A nanobody against a Bacteroidota START-like domain protein

A lone arginine stands among the aspartates, glutamates and aromatic rings of this site on a START-like domain-containing protein from Bacteroidota. The binder is a 116-residue nanobody (VHH). No experiment backs the structures or binding outcomes described here; all are computed predictions.

Target sequence: MDRKKFKVEFLFRASPKIVYSFLSTPDNLTRWFCDDCNLVDGQFSFDWEGNEEIAFLLESQEDSYLRLQWEDFPDEYLEYKMSRSEVTAETILEITAFCDEDEVEEEKDFWATQMESLRRAMGG

Starting binder sequence: EVQLVESGGGLVQPGRSLTLSCAASGFTFSYRYMGWYRQAPGKQRELVAAITPSHTNYADSVKGRFTISRDNAKNSIYLQMNSLRPEDTALYYCAAGRIGHRPIYWGQGTQVTVSS

Modelled complex:
Amino acid sequence: MDRKKFKVEFLFRASPKIVYSFLSTPDNLTRWFCDDCNLVDGQFSFDWEGNEEIAFLLESQEDSYLRLQWEDFPDEYLEYKMSRSEVTAETILEITAFCDEDEVEEEKDFWATQMESLRRAMGG
Amino acid sequence: EVQLVESGGGLVQPGRSLTLSCAASGFTFSYRYMGWYRQAPGKQRELVAAITPSHTNYADSVKGRFTISRDNAKNSIYLQMNSLRPEDTALYYCAAGRIGHRPIYWGQGTQVTVSS
């Protein structure tokens, strides 16, 4: 099974600054992404039901861009890009990630569910 | 379709050993974290052991007695359980997750009962 890079986009009423804070701050990440989170010297530790995953914050630009490289799978990353729609003034969040080729639609559905959780955590 | 099939459970006396196996199919095995969880009657499910390409993690209650291992060629993980105690009695589940996810694939479980 080939690993596939895929992209999905979502719209938020919250500003890019608020969205960025919910993608990059441990206290905010535990409200939607993981059960526990720490960030020390550019290294994230995420916990889901006792399973820990380490990611390195290798690139970031405040309020617009984050890329996390997975320690256990260094060819793969989780990337967030944020911009403002000129038409609606909503924040456009583009997510880049990886999955098995036959899981792309399931993974997109997963991210849609996660983004609803993020939306609720930010207050709508 | 993702499938996780556990085996190796049974009734054993305290101090004995068992090996649990979990055969996986339907995904790229080497790009998963996997683990063993257990649930005793009336208790919440808890992590027993987890394994990634670079490390293993164990619940404090099983450290030194249990060993998780992974065989990518066989798409399998194993749990070697030594020095079993009555409090290890539980339904043991194999679990798998995608990178950046909580575990989302679960087996049906295999019962381990430790009693004299």
């Amino acid at each position: 099974m080939d690993r596939k890079k895929f992209k999905v986009e979502f719209l938020f009423r919250a500003s890019p600054k608020i969205v960025y804070s919910f993608l990059s701050t441990p206290d905010n990440l535990t409200r939607w992404f993981c059960d526990d989170c720490n960030l020390v010297d550019g290294q994230f530790s995420f916990d889901w039901e006792g399973n820990e995953e380490i990611a390195f914050l290798l690139e970031s630009q405040e309020d617009s861009y984050l890329r996390l490289q997975w320690e256990d799978f260094p060819d793969e990353y989780l990337e967030y890009k944020m911009s403002r729609s000129e038409v609606t003034a909503e924040t456009i969040l583009e997510i880049t990630a990886f999955c098995d080729e036959d899981e792309v639609e399931e993974e997109k559905d997963f991210w849609a569910t996660q983004m609803e959780s993020l939306r609720r955590a930010m207050g709508g | 379709e993702v499938q996780l099939v556990e085996s190796g459970g049974g009734l054993v006396q305290p101090g004995r050993s068992l090996t649990l196996s979990c055969a996986a199919s339907g995904f790229t095995f080497s790009y998963r974290y996997m683990g063993w969880y257990r649930q005793a009657p009336g208790k919440q499910r808890e992590l027993v052991a987890a394994i990634t390409p670079s490390h293993t993690n164990y619940a404090d209650s099983v450290k030194g007695r249990f060993t998780i291992s992974r065989d990518n060629a066989k798409n399998s993980i194993y749990l070697q359980m030594n020095s079993l105690r009555p409090e290890d009695t539980a339904l043991y589940y194999c679990a798998a997750g995608r990178i950046g996810h909580r575990p989302i694939y679960w087996g049906q479980g295999t019962q381990v009962t430790v009693s004299s």

Numbering runs sequentially along each chain and follows no antibody scheme. Each design mutates the best binder so far, called the reference, and is compared with it. The starting binder is the first reference.

1. P103F changes a CDR3 proline that rests against target E49. The variant is predicted to engage the target more strongly than the reference does, and becomes the new reference. F103 lies against target N51, while binder Y33 leaves N51 for target D72 and F73. The larger ring may help both by covering more surface and by redirecting Y33.

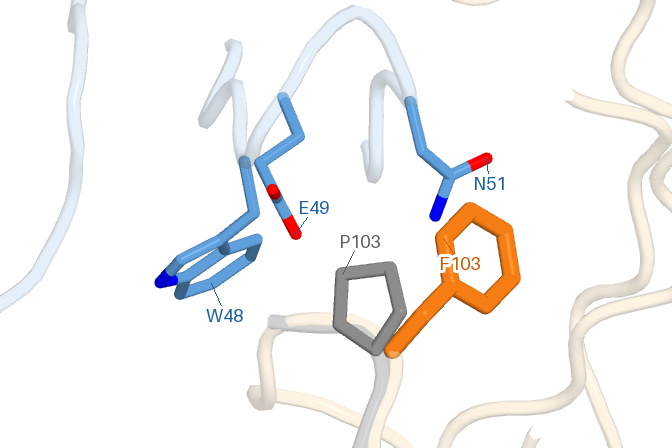
P103F with the old side chain in gray, the new one in orange, and target W48, E49 and N51 in blue. In every panel, a dashed line is a polar contact in that particular model; the text goes by what most predictions agree on, which may be fewer bonds.

2. I99R replaces a CDR3 isoleucine that sits against target W70 and F73. Binding is assessed as weaker than that of the reference in the model, so I99 stays. The arginine still reaches both rings and forms a salt bridge with target E76, but it also comes close to target R3. Repulsion there, and the cost of placing a charge on an aromatic patch, probably outweigh the new pairing.

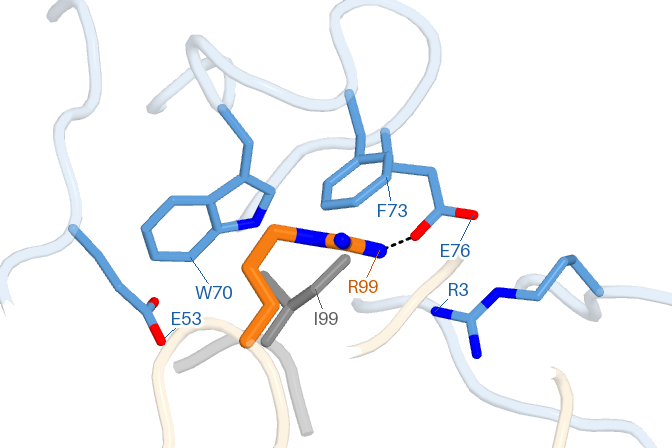
I99R with target R3, W70, F73 and E76.

3. R32H alters a CDR1 arginine that forms salt bridges with target D100 and E103, close to the like charge of target R3. With H32 in place, the binder matches the reference in predicted binding, and the mutation is not kept. The histidine hydrogen-bonds to E103. Relief from repulsion may roughly offset the lost salt bridges.

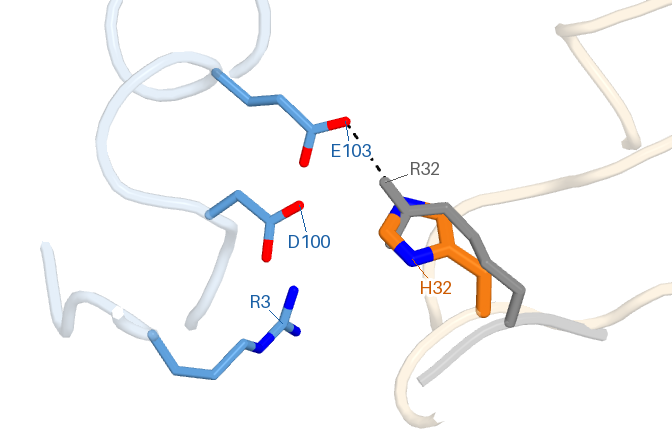
R32H with target R3, D100 and E103.

4. R102I and Y105H come together in CDR3. R102 pairs with target D35 and E49 and leans on W48, while Y105 hydrogen-bonds to target E103. In the prediction, this mutant looks like a step backward, and it is dropped. I102 touches W48 and E49 without salt bridges, and H105 only grazes target E106. Losing a positive charge among acids or losing the tyrosine's hydrogen bond could each be responsible.

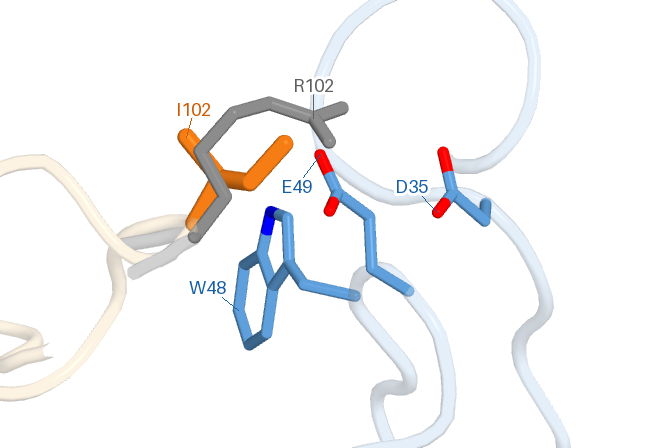
R102I with target D35, W48 and E49.

5. I99G removes the CDR3 side chain that lies against target W70 and F73. After this mutation, the computed affinity is lower, and the reference stands. The glycine backbone hydrogen-bonds to target R3, but the position no longer touches either ring. Together with I99R, this suggests that the patch suits a nonpolar side chain with some bulk.

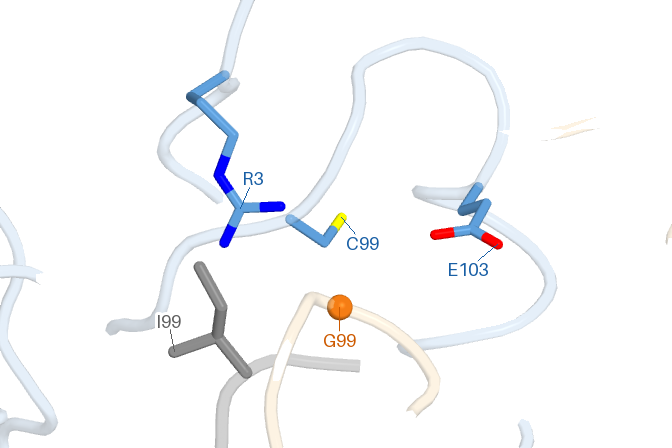
I99G, with the old binder laid onto the new pose, beside target R3, C99 and E103.

6. G100L adds a side chain to a CDR3 glycine whose backbone hydrogen-bonds to target E53. The predicted effect is unfavorable for binding, so G100 stays. The leucine keeps that bond and reaches target F33, W48, W70, F110 and W111, yet binder framework residues Y37 and L47 lose their contacts with target E49 and G50. The added bulk may prop the framework away from that loop, so that a local gain costs more elsewhere.

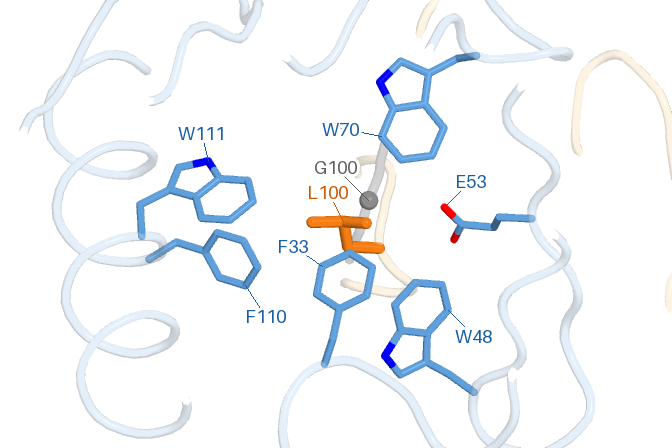
G100L with target F33, W48, E53, W70, F110 and W111.

7. R32Y in CDR1 is combined with S54K in CDR2. R32 pairs with target D100 and E103 near target R3, and S54 hydrogen-bonds to target D72. This variant is expected to engage the target more strongly than the reference, and both mutations carry forward. Y32 hydrogen-bonds to E103, K54 bonds to the backbone of target E71, and binder H101 now also rests on target E107. Removing a positive charge near R3 and adding one beside an acidic loop could both help, but neither mutation is tested alone.

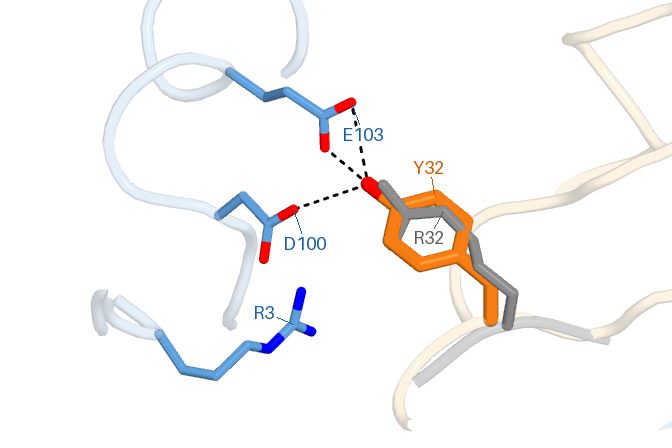
R32Y with target R3, D100 and E103.

8. H101V replaces a CDR3 histidine that hydrogen-bonds to target E107 and lies against both E107 and F110 on a helix. Modelled binding is far weaker than that of the reference, which keeps H101. The valine retains only F110, and binder R102 loses its salt bridge to target E49. A short nonpolar side chain cannot hydrogen-bond to the glutamate, and losing that anchor probably unsettles neighboring CDR3 residues.

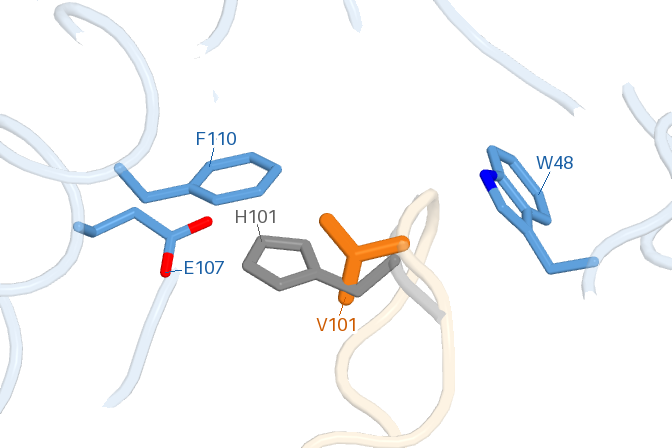
H101V with target W48, E107 and F110.

9. R98Y and G100P both fall in CDR3. R98 forms salt bridges with the target's helical E103, E106 and E107, and the G100 backbone bonds to target E53. With the pair in place, the binder is predicted to underperform the reference by a wide margin, and neither is kept. Y98 hydrogen-bonds to target R3 and the D100 backbone and touches C99 and E107. P100 meets target F33 and W48 but loses the E53 bond. Tyrosine lacks the charge and proline lacks a backbone NH, so either or both could explain the drop.

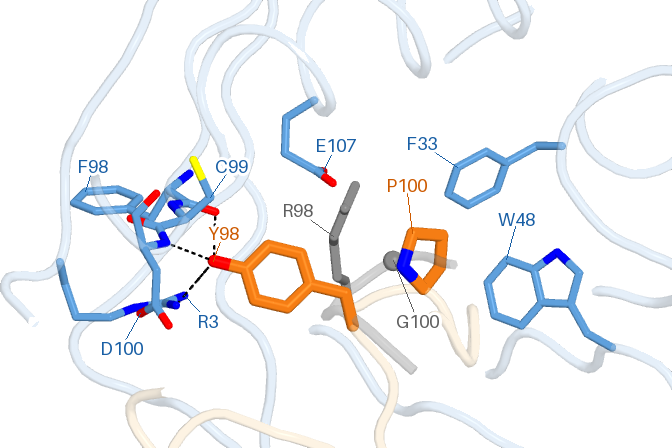
R98Y and G100P with target R3, F33, W48, C99, D100 and E107.

10. I104D changes a CDR3 isoleucine that makes no lasting contact with the target. As computed, the mutant looks like an improvement, and it becomes the reference. D104 makes no lasting contact either, and binder R98 lets go of target E103. The contacts do not explain this gain.

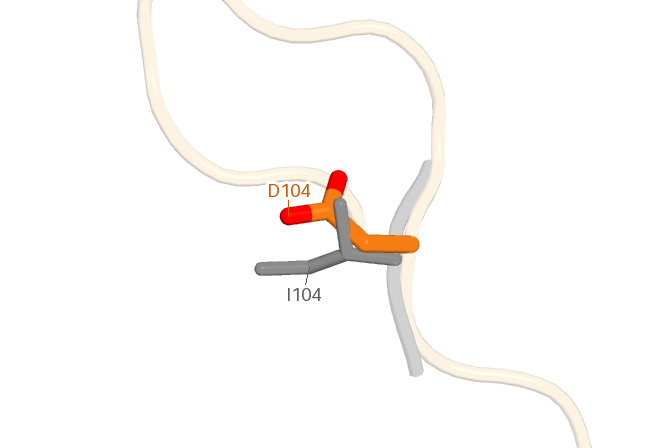
I104D, with no target residue close enough to be drawn.

11. Y31S in CDR1 accompanies H101N in CDR3. Y31 lies against target R3, F73, D75 and E76 and hydrogen-bonds to D75, while H101 holds target E107 and F110. After these mutations, the predicted affinity is lower, and both are discarded. S31 keeps only R3, and N101 only F110. The loss of E107 echoes H101V, though the missing tyrosine ring may also contribute.

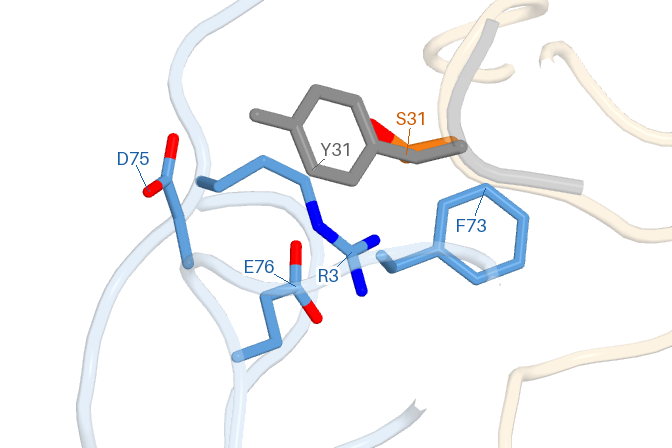
Y31S with target R3, F73, D75 and E76.

12. Y33I replaces a CDR1 tyrosine that spans target E53 and F73. The modelled effect is unfavorable for binding, and Y33 is retained. The isoleucine touches E53 alone, while binder T28 and Y31 lose contact with target R3 and D75, respectively. The tyrosine's reach to F73 may help hold the rest of CDR1 in position.

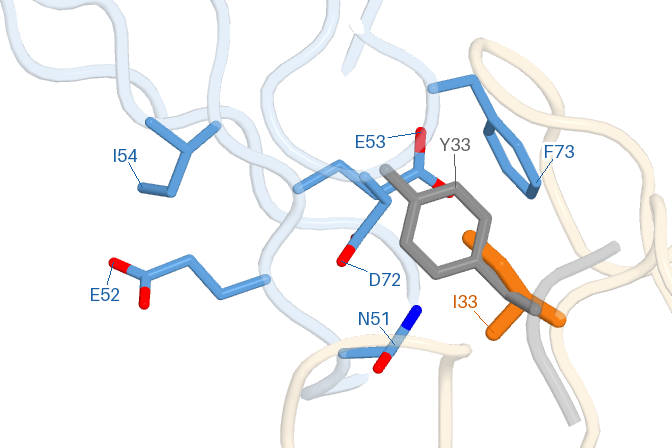
Y33I with target N51, E53, D72 and F73.

13. Y33H puts a smaller, polar ring in place of the same tyrosine against target E53 and F73. The variant is predicted to engage the target less strongly than the reference, and is set aside. H33 hydrogen-bonds to target E53 and D72 but misses F73, and the same T28 and Y31 contacts disappear. New hydrogen bonds apparently do not make up for the larger ring's packing.

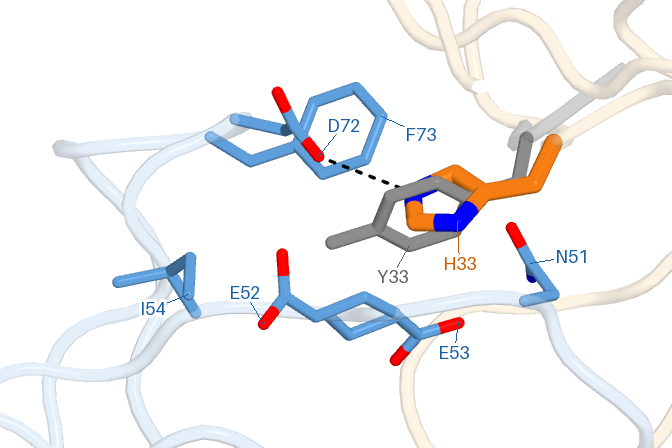
Y33H with target N51, E53, D72 and F73.

14. Y33P is paired with K54S, which restores the starting serine in CDR2. Y33 touches target E53 and F73, and K54 lies along target E71 and bonds to its backbone. Computed binding is weaker than that of the reference, which stays unchanged. P33 only brushes target N51 and E53, while S54 hydrogen-bonds to target D72. CDR1 loses the same contacts as with the other replacements of Y33, so the proline is a plausible cause, but the share due to K54S is unknown.

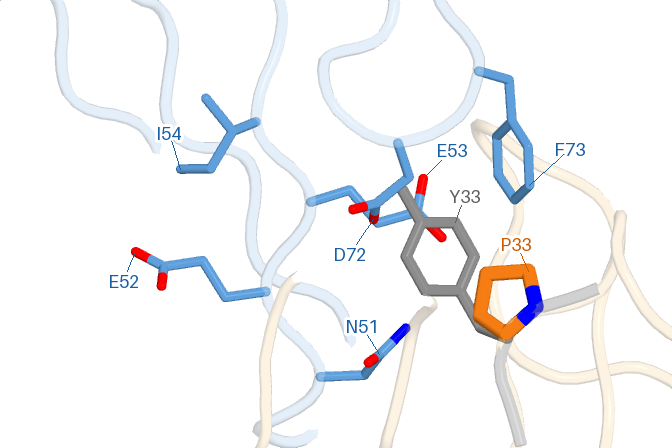
Y33P with target N51, E53, D72 and F73.

15. Y31K in CDR1 comes with P53Q in CDR2. Y31 contacts target R3, F73, D75 and E76, and P53 also rests on F73. With both in place, the binder about matches the reference in predicted binding, and neither is adopted. K31 stays against R3 and forms salt bridges with D75 and E76, while Q53 finds no stable partner. Charge pairing with this acidic loop may compensate for the reduced packing on F73.

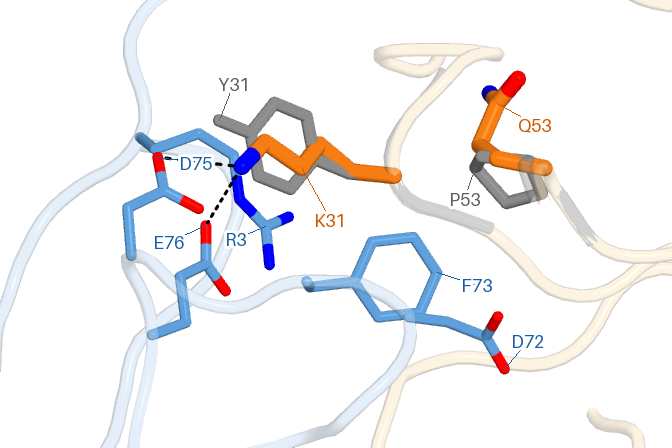
Y31K and P53Q with target R3, D72, F73, D75 and E76.

16. Y31S is now combined with H101P. In the reference, Y31 covers target R3, F73, D75 and E76, and H101 meets target E107 and F110. In the model, this mutant looks like a large step backward, and it is dropped. S31 retains only R3, P101 retains only F110, and binder R102 loses its salt bridge with target D35. Design 11 shares Y31S and suffers less, so the extra cost points to proline, which may distort the CDR3 backbone.

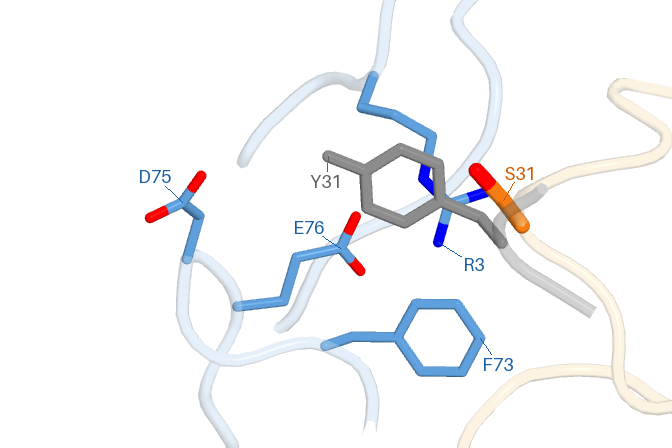
Y31S with target R3, F73, D75 and E76.

17. G26Y in CDR1 is joined by R102K in CDR3. G26 just skims target M1, while R102 pairs with target D35 and E49 and lies on W48. After these mutations, the expected affinity is about the same, and the reference is retained. Y26 also only skims M1, and K102 keeps W48 without the salt bridges. Those particular bridges may be dispensable while a positive charge remains nearby, although compensation by Y26 cannot be excluded.

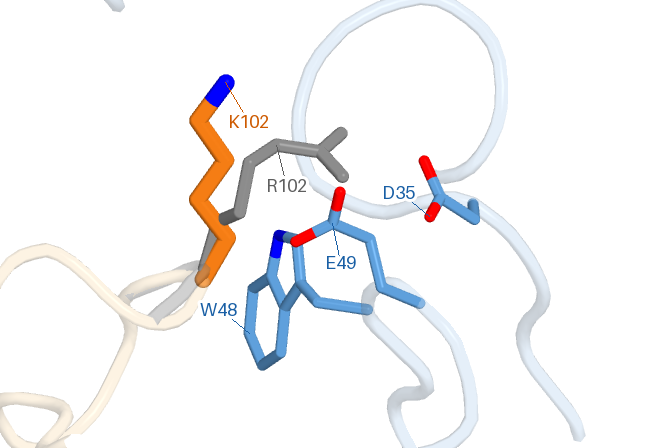
R102K with target D35, W48 and E49.

The best of the series is design 10, which carries R32Y, S54K, P103F and I104D. It is predicted to bind far better than the starting binder, and its interface is modelled with confidence.

Final binder sequence: EVQLVESGGGLVQPGRSLTLSCAASGFTFSYYYMGWYRQAPGKQRELVAAITPKHTNYADSVKGRFTISRDNAKNSIYLQMNSLRPEDTALYYCAAGRIGHRFDYWGQGTQVTVSS

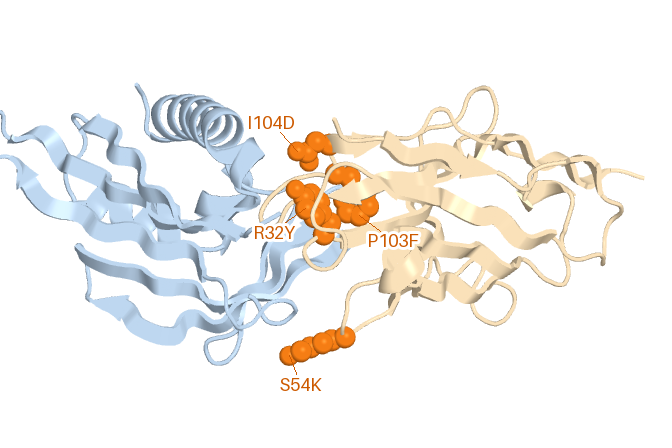
The whole final complex, with the target in pale blue, the binder in pale orange and the side chains that differ from the start as orange spheres.

Against this target, the predictions favor a CDR3 that serves both the acids and the aromatic rings. In the best binder, R98 pairs with target E106 and E107, and H101 combines a hydrogen bond to E107 with packing on target F110. Binder position 99 does best with a nonpolar side chain against target W70 and F73, and position 100 with a glycine whose backbone meets target E53. Position 102 appears to suit a long, positive side chain over target W48, and position 103 favors phenylalanine over proline, with the ring beside target N51. Aspartate is preferred to isoleucine at binder position 104, for reasons the contacts do not reveal.

Outside CDR3, the predictions favor binder Y33 reaching target F73, and the pair of neutral Y32 near target E103 and K54 at target E71. Binder position 31 seems to accept tyrosine or lysine facing target D75 and E76, though lysine is seen only alongside P53Q. Binder framework residues Y37, R45 and L47 complete the interface at target E49 and G50.

The predictions disfavor arginine or glycine at binder position 99, added bulk at 100, and every replacement tried for Y33 or H101. Positive charge needs careful placement even on this acidic surface, because of target R3, and new contacts are of little use when they displace those that seat the loops and framework.